Researcher: The target is a DUF1806 family protein from Alicyclobacillus.

Target sequence: MRELTIDEAKQWLQTRIGRTVYLHMESNPEGYIRNIPVHLRAVHIRGEGPYRVYVEWDNPQGILQVNDITDVYEDEAVLVFTAYDTQTRISHNLEISVQPLSM

Starting antibody Fv: VH: QVQLVESGGGVVQPGRSLRLSCAASGFSVSEYVMHWVRQAPGKGLEWVAIIKRADDRTYYADSVKGRFTISRDNSKNTLHLQMNSLRAEDTAIYYCARQQLKIIGNYLSYYLDVWGQGTTVTVSS VL: QSVLTQPPSVSEAPRQRVTISCSGSSSNIGDLAVNWYQQFPGKAPKLLIYYDNNRASGVSDRFSGSKSGTSASLAISGLQSEDEAYYYCAAPDSNYYGAVFGGGTKLTVL

Modeller: All structures and binding outcomes here are computed predictions, not laboratory measurements.

Researcher: Numbering each chain sequentially, take heavy-chain Asn106 to Asp. The Asn hydrogen-bonds to target Asn28 and pairs backbones with target Ile90. What happens?

Modeller: A large predicted loss of binding. The variant cannot be placed reliably on the target, so its contacts are unknown. The site may prefer a neutral amide to a negative charge.

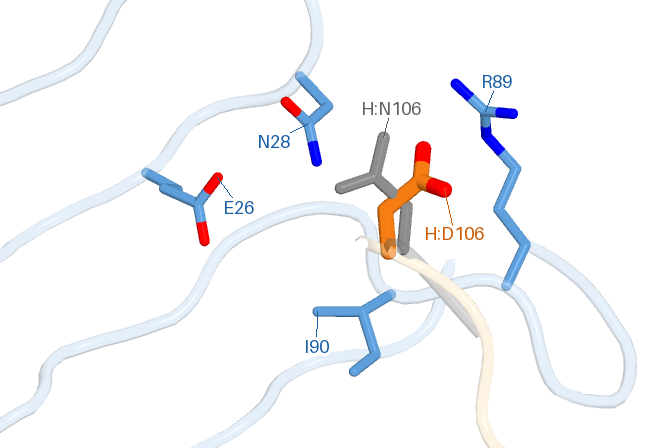
Heavy-chain Asn106 to Asp, old side chain gray and new orange, with target Glu26, Asn28, Arg89 and Ile90 in blue. Throughout, dashed lines are the polar contacts of just the one model drawn; the text follows the consensus of the predictions, so the two can differ.

Researcher: What about heavy-chain Leu101 to Ile? The Leu rests against target Met1 and Tyr73.

Modeller: That is predicted to impair binding. Ile touches the same two residues, so the contacts do not explain it.

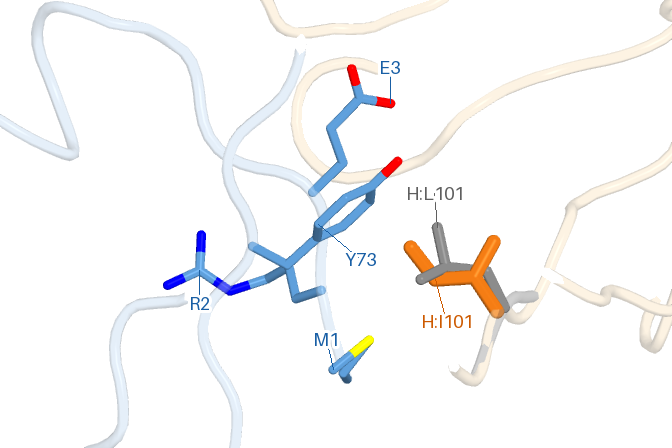
Heavy-chain Leu101 to Ile, with target Met1, Arg2, Glu3 and Tyr73.

Researcher: And heavy-chain Leu101 to Pro with light-chain Ser94 to Asp? The Ser backbone hydrogen-bonds to target Thr86 and Gln87.

Modeller: The pair is predicted to improve binding and becomes the current lead. Pro keeps target Met1 and Tyr73 and adds Arg2, while Asp hydrogen-bonds to target Thr88. Heavy-chain Ala54 loses a backbone bond to target Glu3. Pro may stiffen its loop and Asp may suit its polar neighbours, but neither can be credited separately.

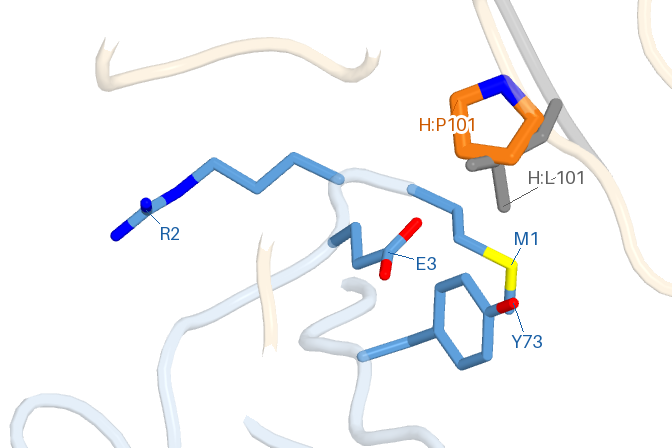
Heavy-chain Leu101 to Pro, with target Met1, Arg2, Glu3 and Tyr73.

Researcher: Next is heavy-chain Lys52 to Leu with light-chain Tyr97 to Leu. The Lys forms salt bridges with target Glu3 and Asp71, and the Tyr lies against target Gln87.

Modeller: The predicted loss is large, and no reliable arrangement emerges. Removing a positive charge between two acids is a plausible cause, though losing the Tyr may contribute.

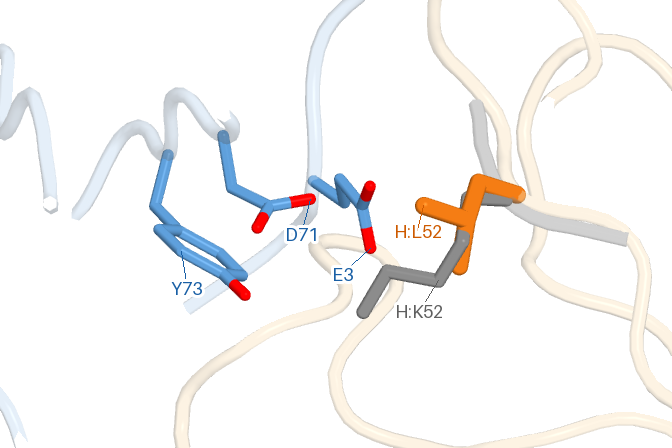
Heavy-chain Lys52 to Leu, overlaid on the earlier design's pose, with target Glu3, Asp71 and Tyr73.

Researcher: In the current lead, heavy-chain Ala54 pairs backbones with target Ile6. How does Ala54 to Arg fare?

Modeller: It is predicted to impair binding. Arg hydrogen-bonds to target Tyr51 and the Glu48 backbone, but heavy-chain Val33 and Arg53 give up contacts in the target's Glu3–Leu4 stretch. Accommodating the long side chain may shift the antibody away from there.

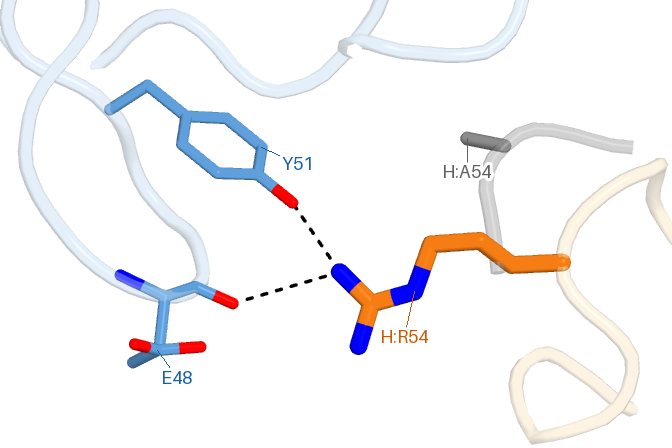
Heavy-chain Ala54 to Arg, the old binder overlaid on the new pose, with target Glu48 and Tyr51.

Researcher: And heavy-chain Ala54 to Ile, at that same backbone contact?

Modeller: A predicted gain, making this the current lead. Ile nestles against target Ile6 and Asp71. Heavy-chain Lys52 adds packing with target Glu3, heavy-chain Arg53 trades target Leu4 for Thr5, and light-chain Tyr97 gains a hydrogen bond to target Gln87. A compact hydrophobic group probably fills space that Ala leaves empty.

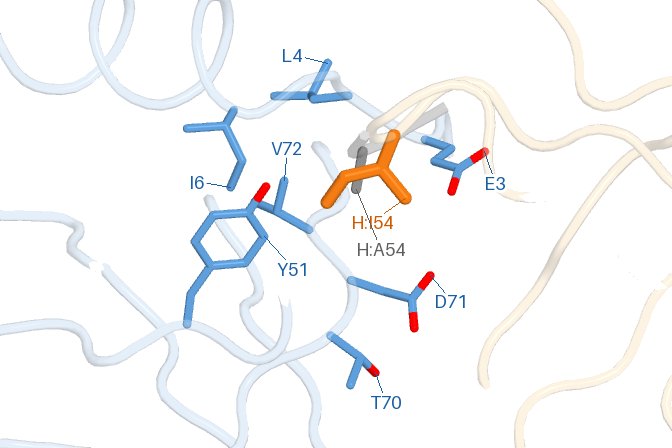
Heavy-chain Ala54 to Ile, with target Ile6, Tyr51, Asp71 and neighbours.

Researcher: Consider heavy-chain Ile103 to Met with light-chain Asp93 to Asn. The Ile touches target Met1 and Ile90, while the Asp only grazes target Gln87 and Thr88.

Modeller: Together they are predicted to impair binding. Met additionally reaches target Tyr73, Val80 and Thr82, and Asn makes no lasting contact. Heavy-chain Lys52 and Arg53 lose bonds to target Glu3, which may outweigh the extra packing, though either mutation could be responsible.

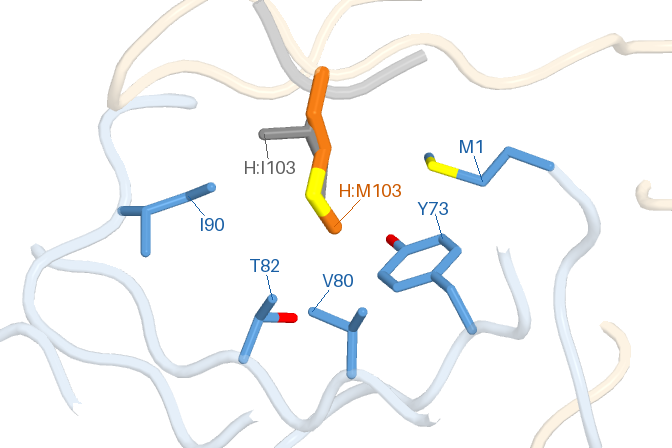
Heavy-chain Ile103 to Met, with target Met1, Tyr73, Val80, Thr82 and Ile90.

Researcher: What does heavy-chain Ile103 to Val do alone in that hydrophobic patch?

Modeller: It gives a predicted loss. Val still meets target Met1 and Ile90, so the contacts offer no clear reason. Perhaps Ile's shape fills the patch better.

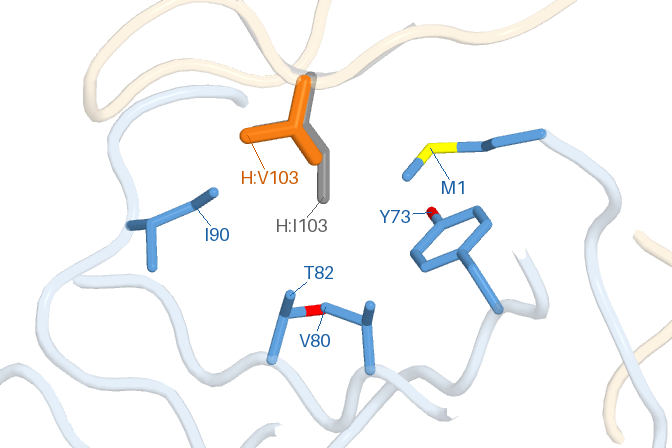
Heavy-chain Ile103 to Val, with target Met1, Tyr73 and Ile90.

Researcher: Now heavy-chain Arg53 to Gly. The Arg forms a salt bridge with target Glu8, hydrogen-bonds to Glu3 and lies along Glu3 and Thr5, close to the target's similarly charged Arg2.

Modeller: This is predicted to impair binding severely. Gly retains only a backbone bond to target Glu3, and heavy-chain Lys52 loses its bridge to that residue. Heavy-chain Glu31 gains a bridge to target Arg2 but approaches the negative Glu8. Arg's charge and reach both seem useful.

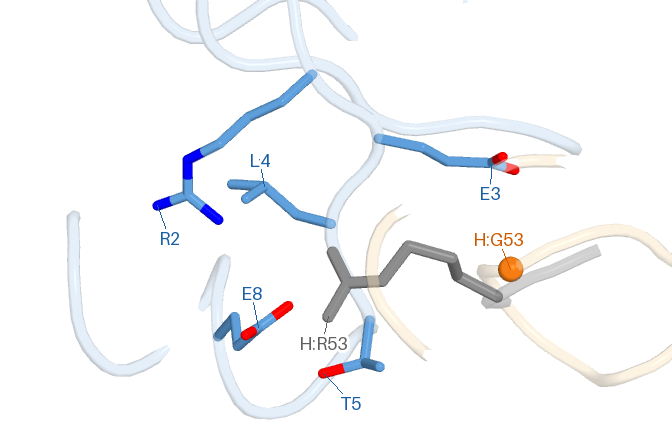
Heavy-chain Arg53 to Gly, with target Arg2, Glu3, Thr5 and Glu8.

Researcher: How about heavy-chain Arg53 to Phe plus heavy-chain Ile54 to Phe, replacing the partners of target Glu8 and Ile6?

Modeller: A large predicted loss. The first ring covers target Glu3 through Thr5, and the second spreads across target residues including Ile6, Tyr51 and Val72. That packing apparently cannot replace the salt bridge, though bulk at position 54 could also hurt.

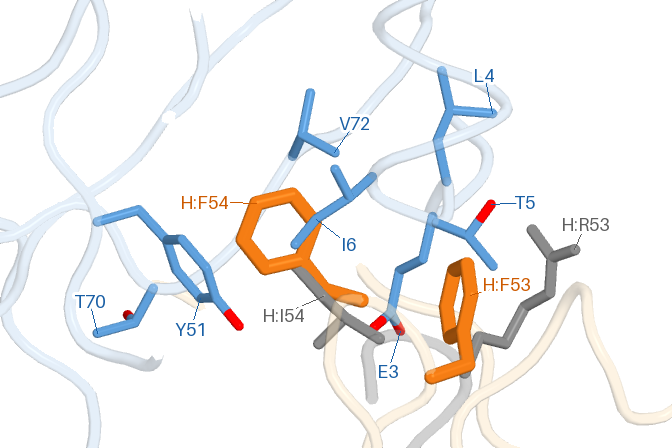
Heavy-chain Arg53 to Phe and Ile54 to Phe, with target Glu3, Thr5, Ile6, Tyr51 and Val72.

Researcher: Suppose heavy-chain Arg53 to Gly comes with heavy-chain Arg57 to Ser. Arg57 bridges to target Asp71 and hydrogen-bonds to the Thr70 backbone.

Modeller: The predicted loss is again large. Gly keeps just its backbone bond, and Ser has no stable partner. Bridges to target Glu3, Glu8 and Asp71 disappear, but Gly alone is already so costly that Ser's share is unclear.

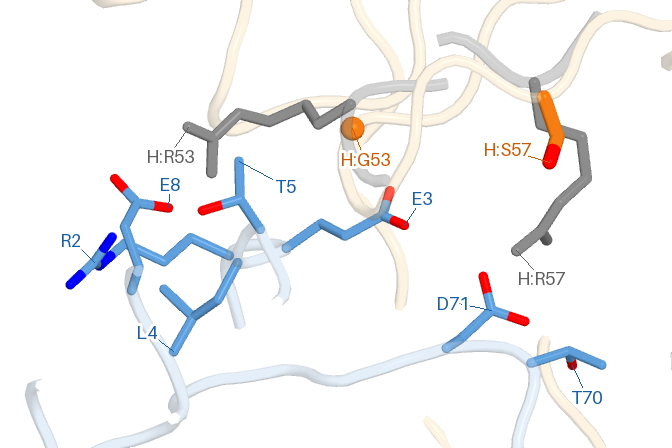
Heavy-chain Arg53 to Gly and Arg57 to Ser, with target Glu3, Glu8, Thr70 and Asp71.

Researcher: And heavy-chain Arg53 to Tyr with light-chain Tyr97 to Val? Tyr97 both touches and hydrogen-bonds to target Gln87.

Modeller: They are predicted to impair binding sharply. The new Tyr lies along target Glu3 through Thr5 and offers Glu8 a hydrogen bond but no opposite charge. Val hardly reaches target Gln87. Either change could matter.

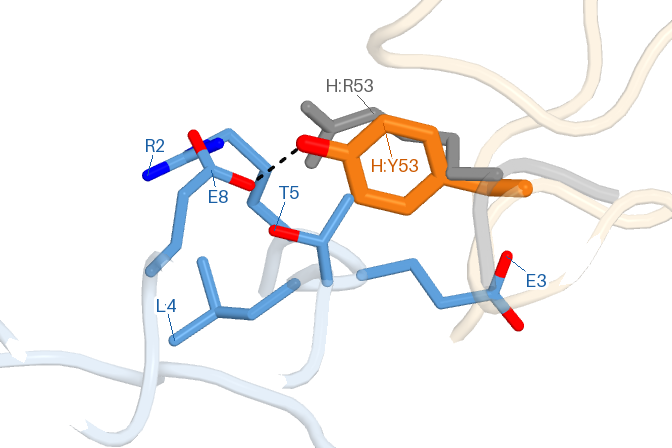
Heavy-chain Arg53 to Tyr, with target Glu3, Leu4, Thr5 and Glu8.

Researcher: What if heavy-chain Arg53 to Tyr, opposite target Glu8, is the only mutation?

Modeller: The predicted loss stays large, so this mutation suffices. Tyr touches and hydrogen-bonds to target Glu8, but that salt bridge is gone, as is the one from heavy-chain Lys52 to target Glu3. Every replacement here removes the positive charge, the likeliest shared cause.

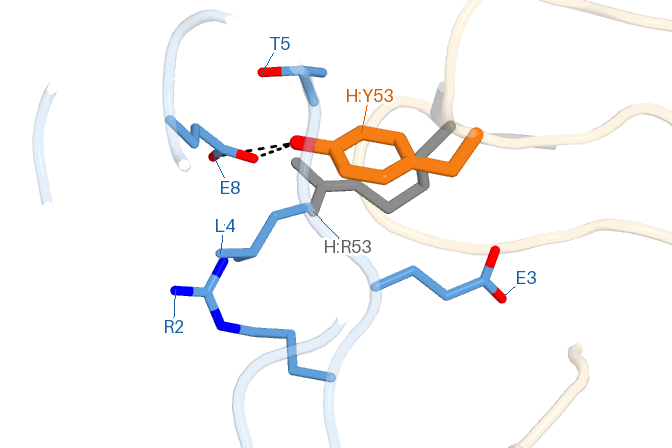
Heavy-chain Arg53 to Tyr, with target Arg2, Glu3, Thr5 and Glu8.

Researcher: What about light-chain Asp93 to Ser, at the fringe of target Gln87 and Thr88?

Modeller: Predicted binding is essentially unchanged, and the current lead stays. Ser brushes the same residues, while light-chain Asp94 loses its hydrogen bonds to them, suggesting those bonds are not decisive.

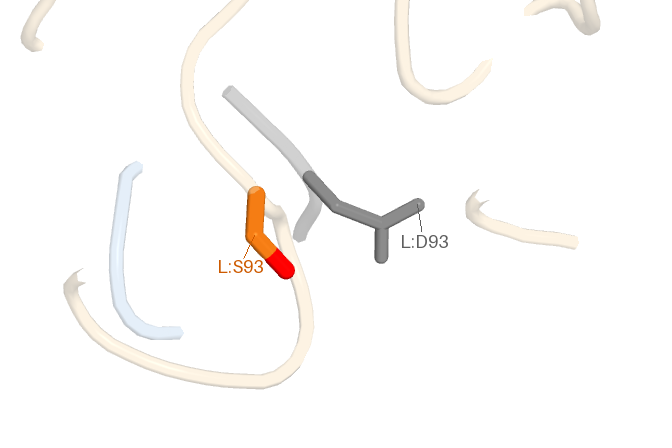
Light-chain Asp93 to Ser, with no target residue near enough to draw.

Researcher: Take heavy-chain Ile103 to Val with light-chain Leu32 to Ile. The Leu sits against target Thr88.

Modeller: This variant is predicted to impair binding. Val keeps target Met1 and Ile90, while the new Ile has no consistent contact. Val alone already gives a predicted loss, so the light-chain effect is uncertain.

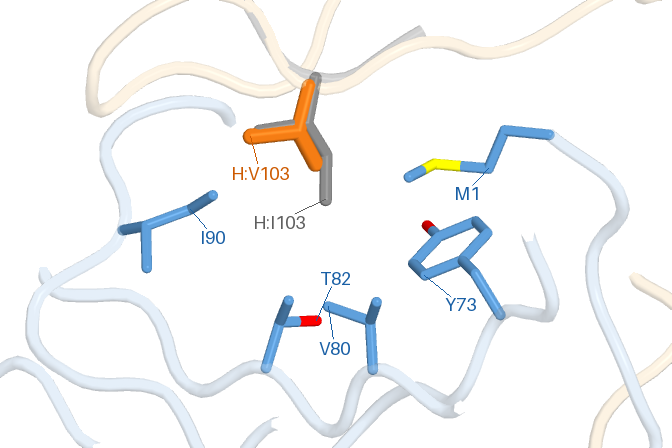
Heavy-chain Ile103 to Val, with target Met1, Tyr73 and Ile90.

Researcher: And heavy-chain Tyr107 to Ile with light-chain Tyr97 to Val? Those rings meet target Arg89 and Gln87, respectively.

Modeller: A predicted loss. Neither replacement holds a contact, and heavy-chain Lys52 and Arg53 lose bonds to target Glu3. The shorter side chains probably lack the reach, though their effects cannot be separated.

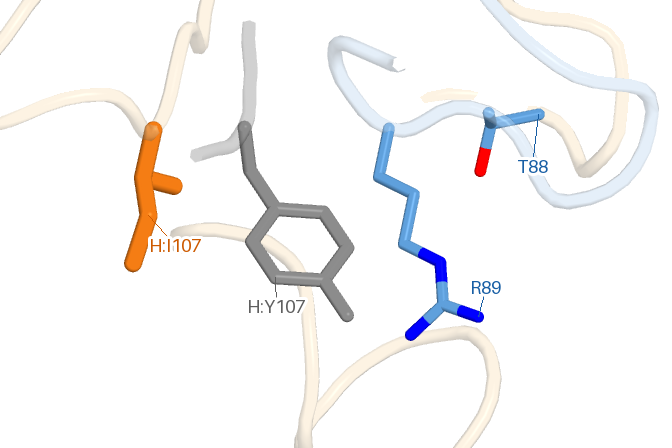
Heavy-chain Tyr107 to Ile, with target Thr88 and Arg89.

Researcher: Which design is best overall?

Modeller: The one carrying heavy-chain Ala54 to Ile, heavy-chain Leu101 to Pro and light-chain Ser94 to Asp. It shows a large predicted gain over the start, with moderate confidence in the modelled interface.

Final sequence: VH: QVQLVESGGGVVQPGRSLRLSCAASGFSVSEYVMHWVRQAPGKGLEWVAIIKRIDDRTYYADSVKGRFTISRDNSKNTLHLQMNSLRAEDTAIYYCARQQPKIIGNYLSYYLDVWGQGTTVTVSS VL: QSVLTQPPSVSEAPRQRVTISCSGSSSNIGDLAVNWYQQFPGKAPKLLIYYDNNRASGVSDRFSGSKSGTSASLAISGLQSEDEAYYYCAAPDDNYYGAVFGGGTKLTVL

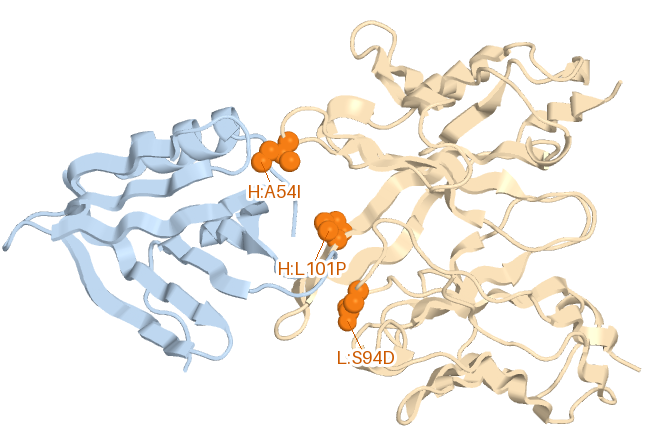
The final complex, target pale blue and binder pale orange, with side chains changed from the start as orange spheres.

Researcher: What does this target want from a binder?

Modeller: The predictions favor positive side chains facing target Glu3, Glu8 and Asp71. Heavy-chain Arg53 is the clearest case, while heavy-chain Lys52 and Arg57 are supported only by contacts and paired mutations. Elsewhere on the heavy chain, they favor medium-sized hydrophobic Ile at 54 and 103, and neutral Asn at 106. Heavy-chain Pro101 and light-chain Asp94 are favored as a pair, and the rings of heavy-chain Tyr107 and light-chain Tyr97 appear worth keeping. Light-chain 93 tolerates Ser.

On the heavy chain, the predictions argue against uncharged residues at 53, Arg at 54, Ile at 101, Val at 103 and Asp at 106. They also disfavor gaining contacts at the expense of the salt bridges and hydrogen bonds near the target's N-terminus.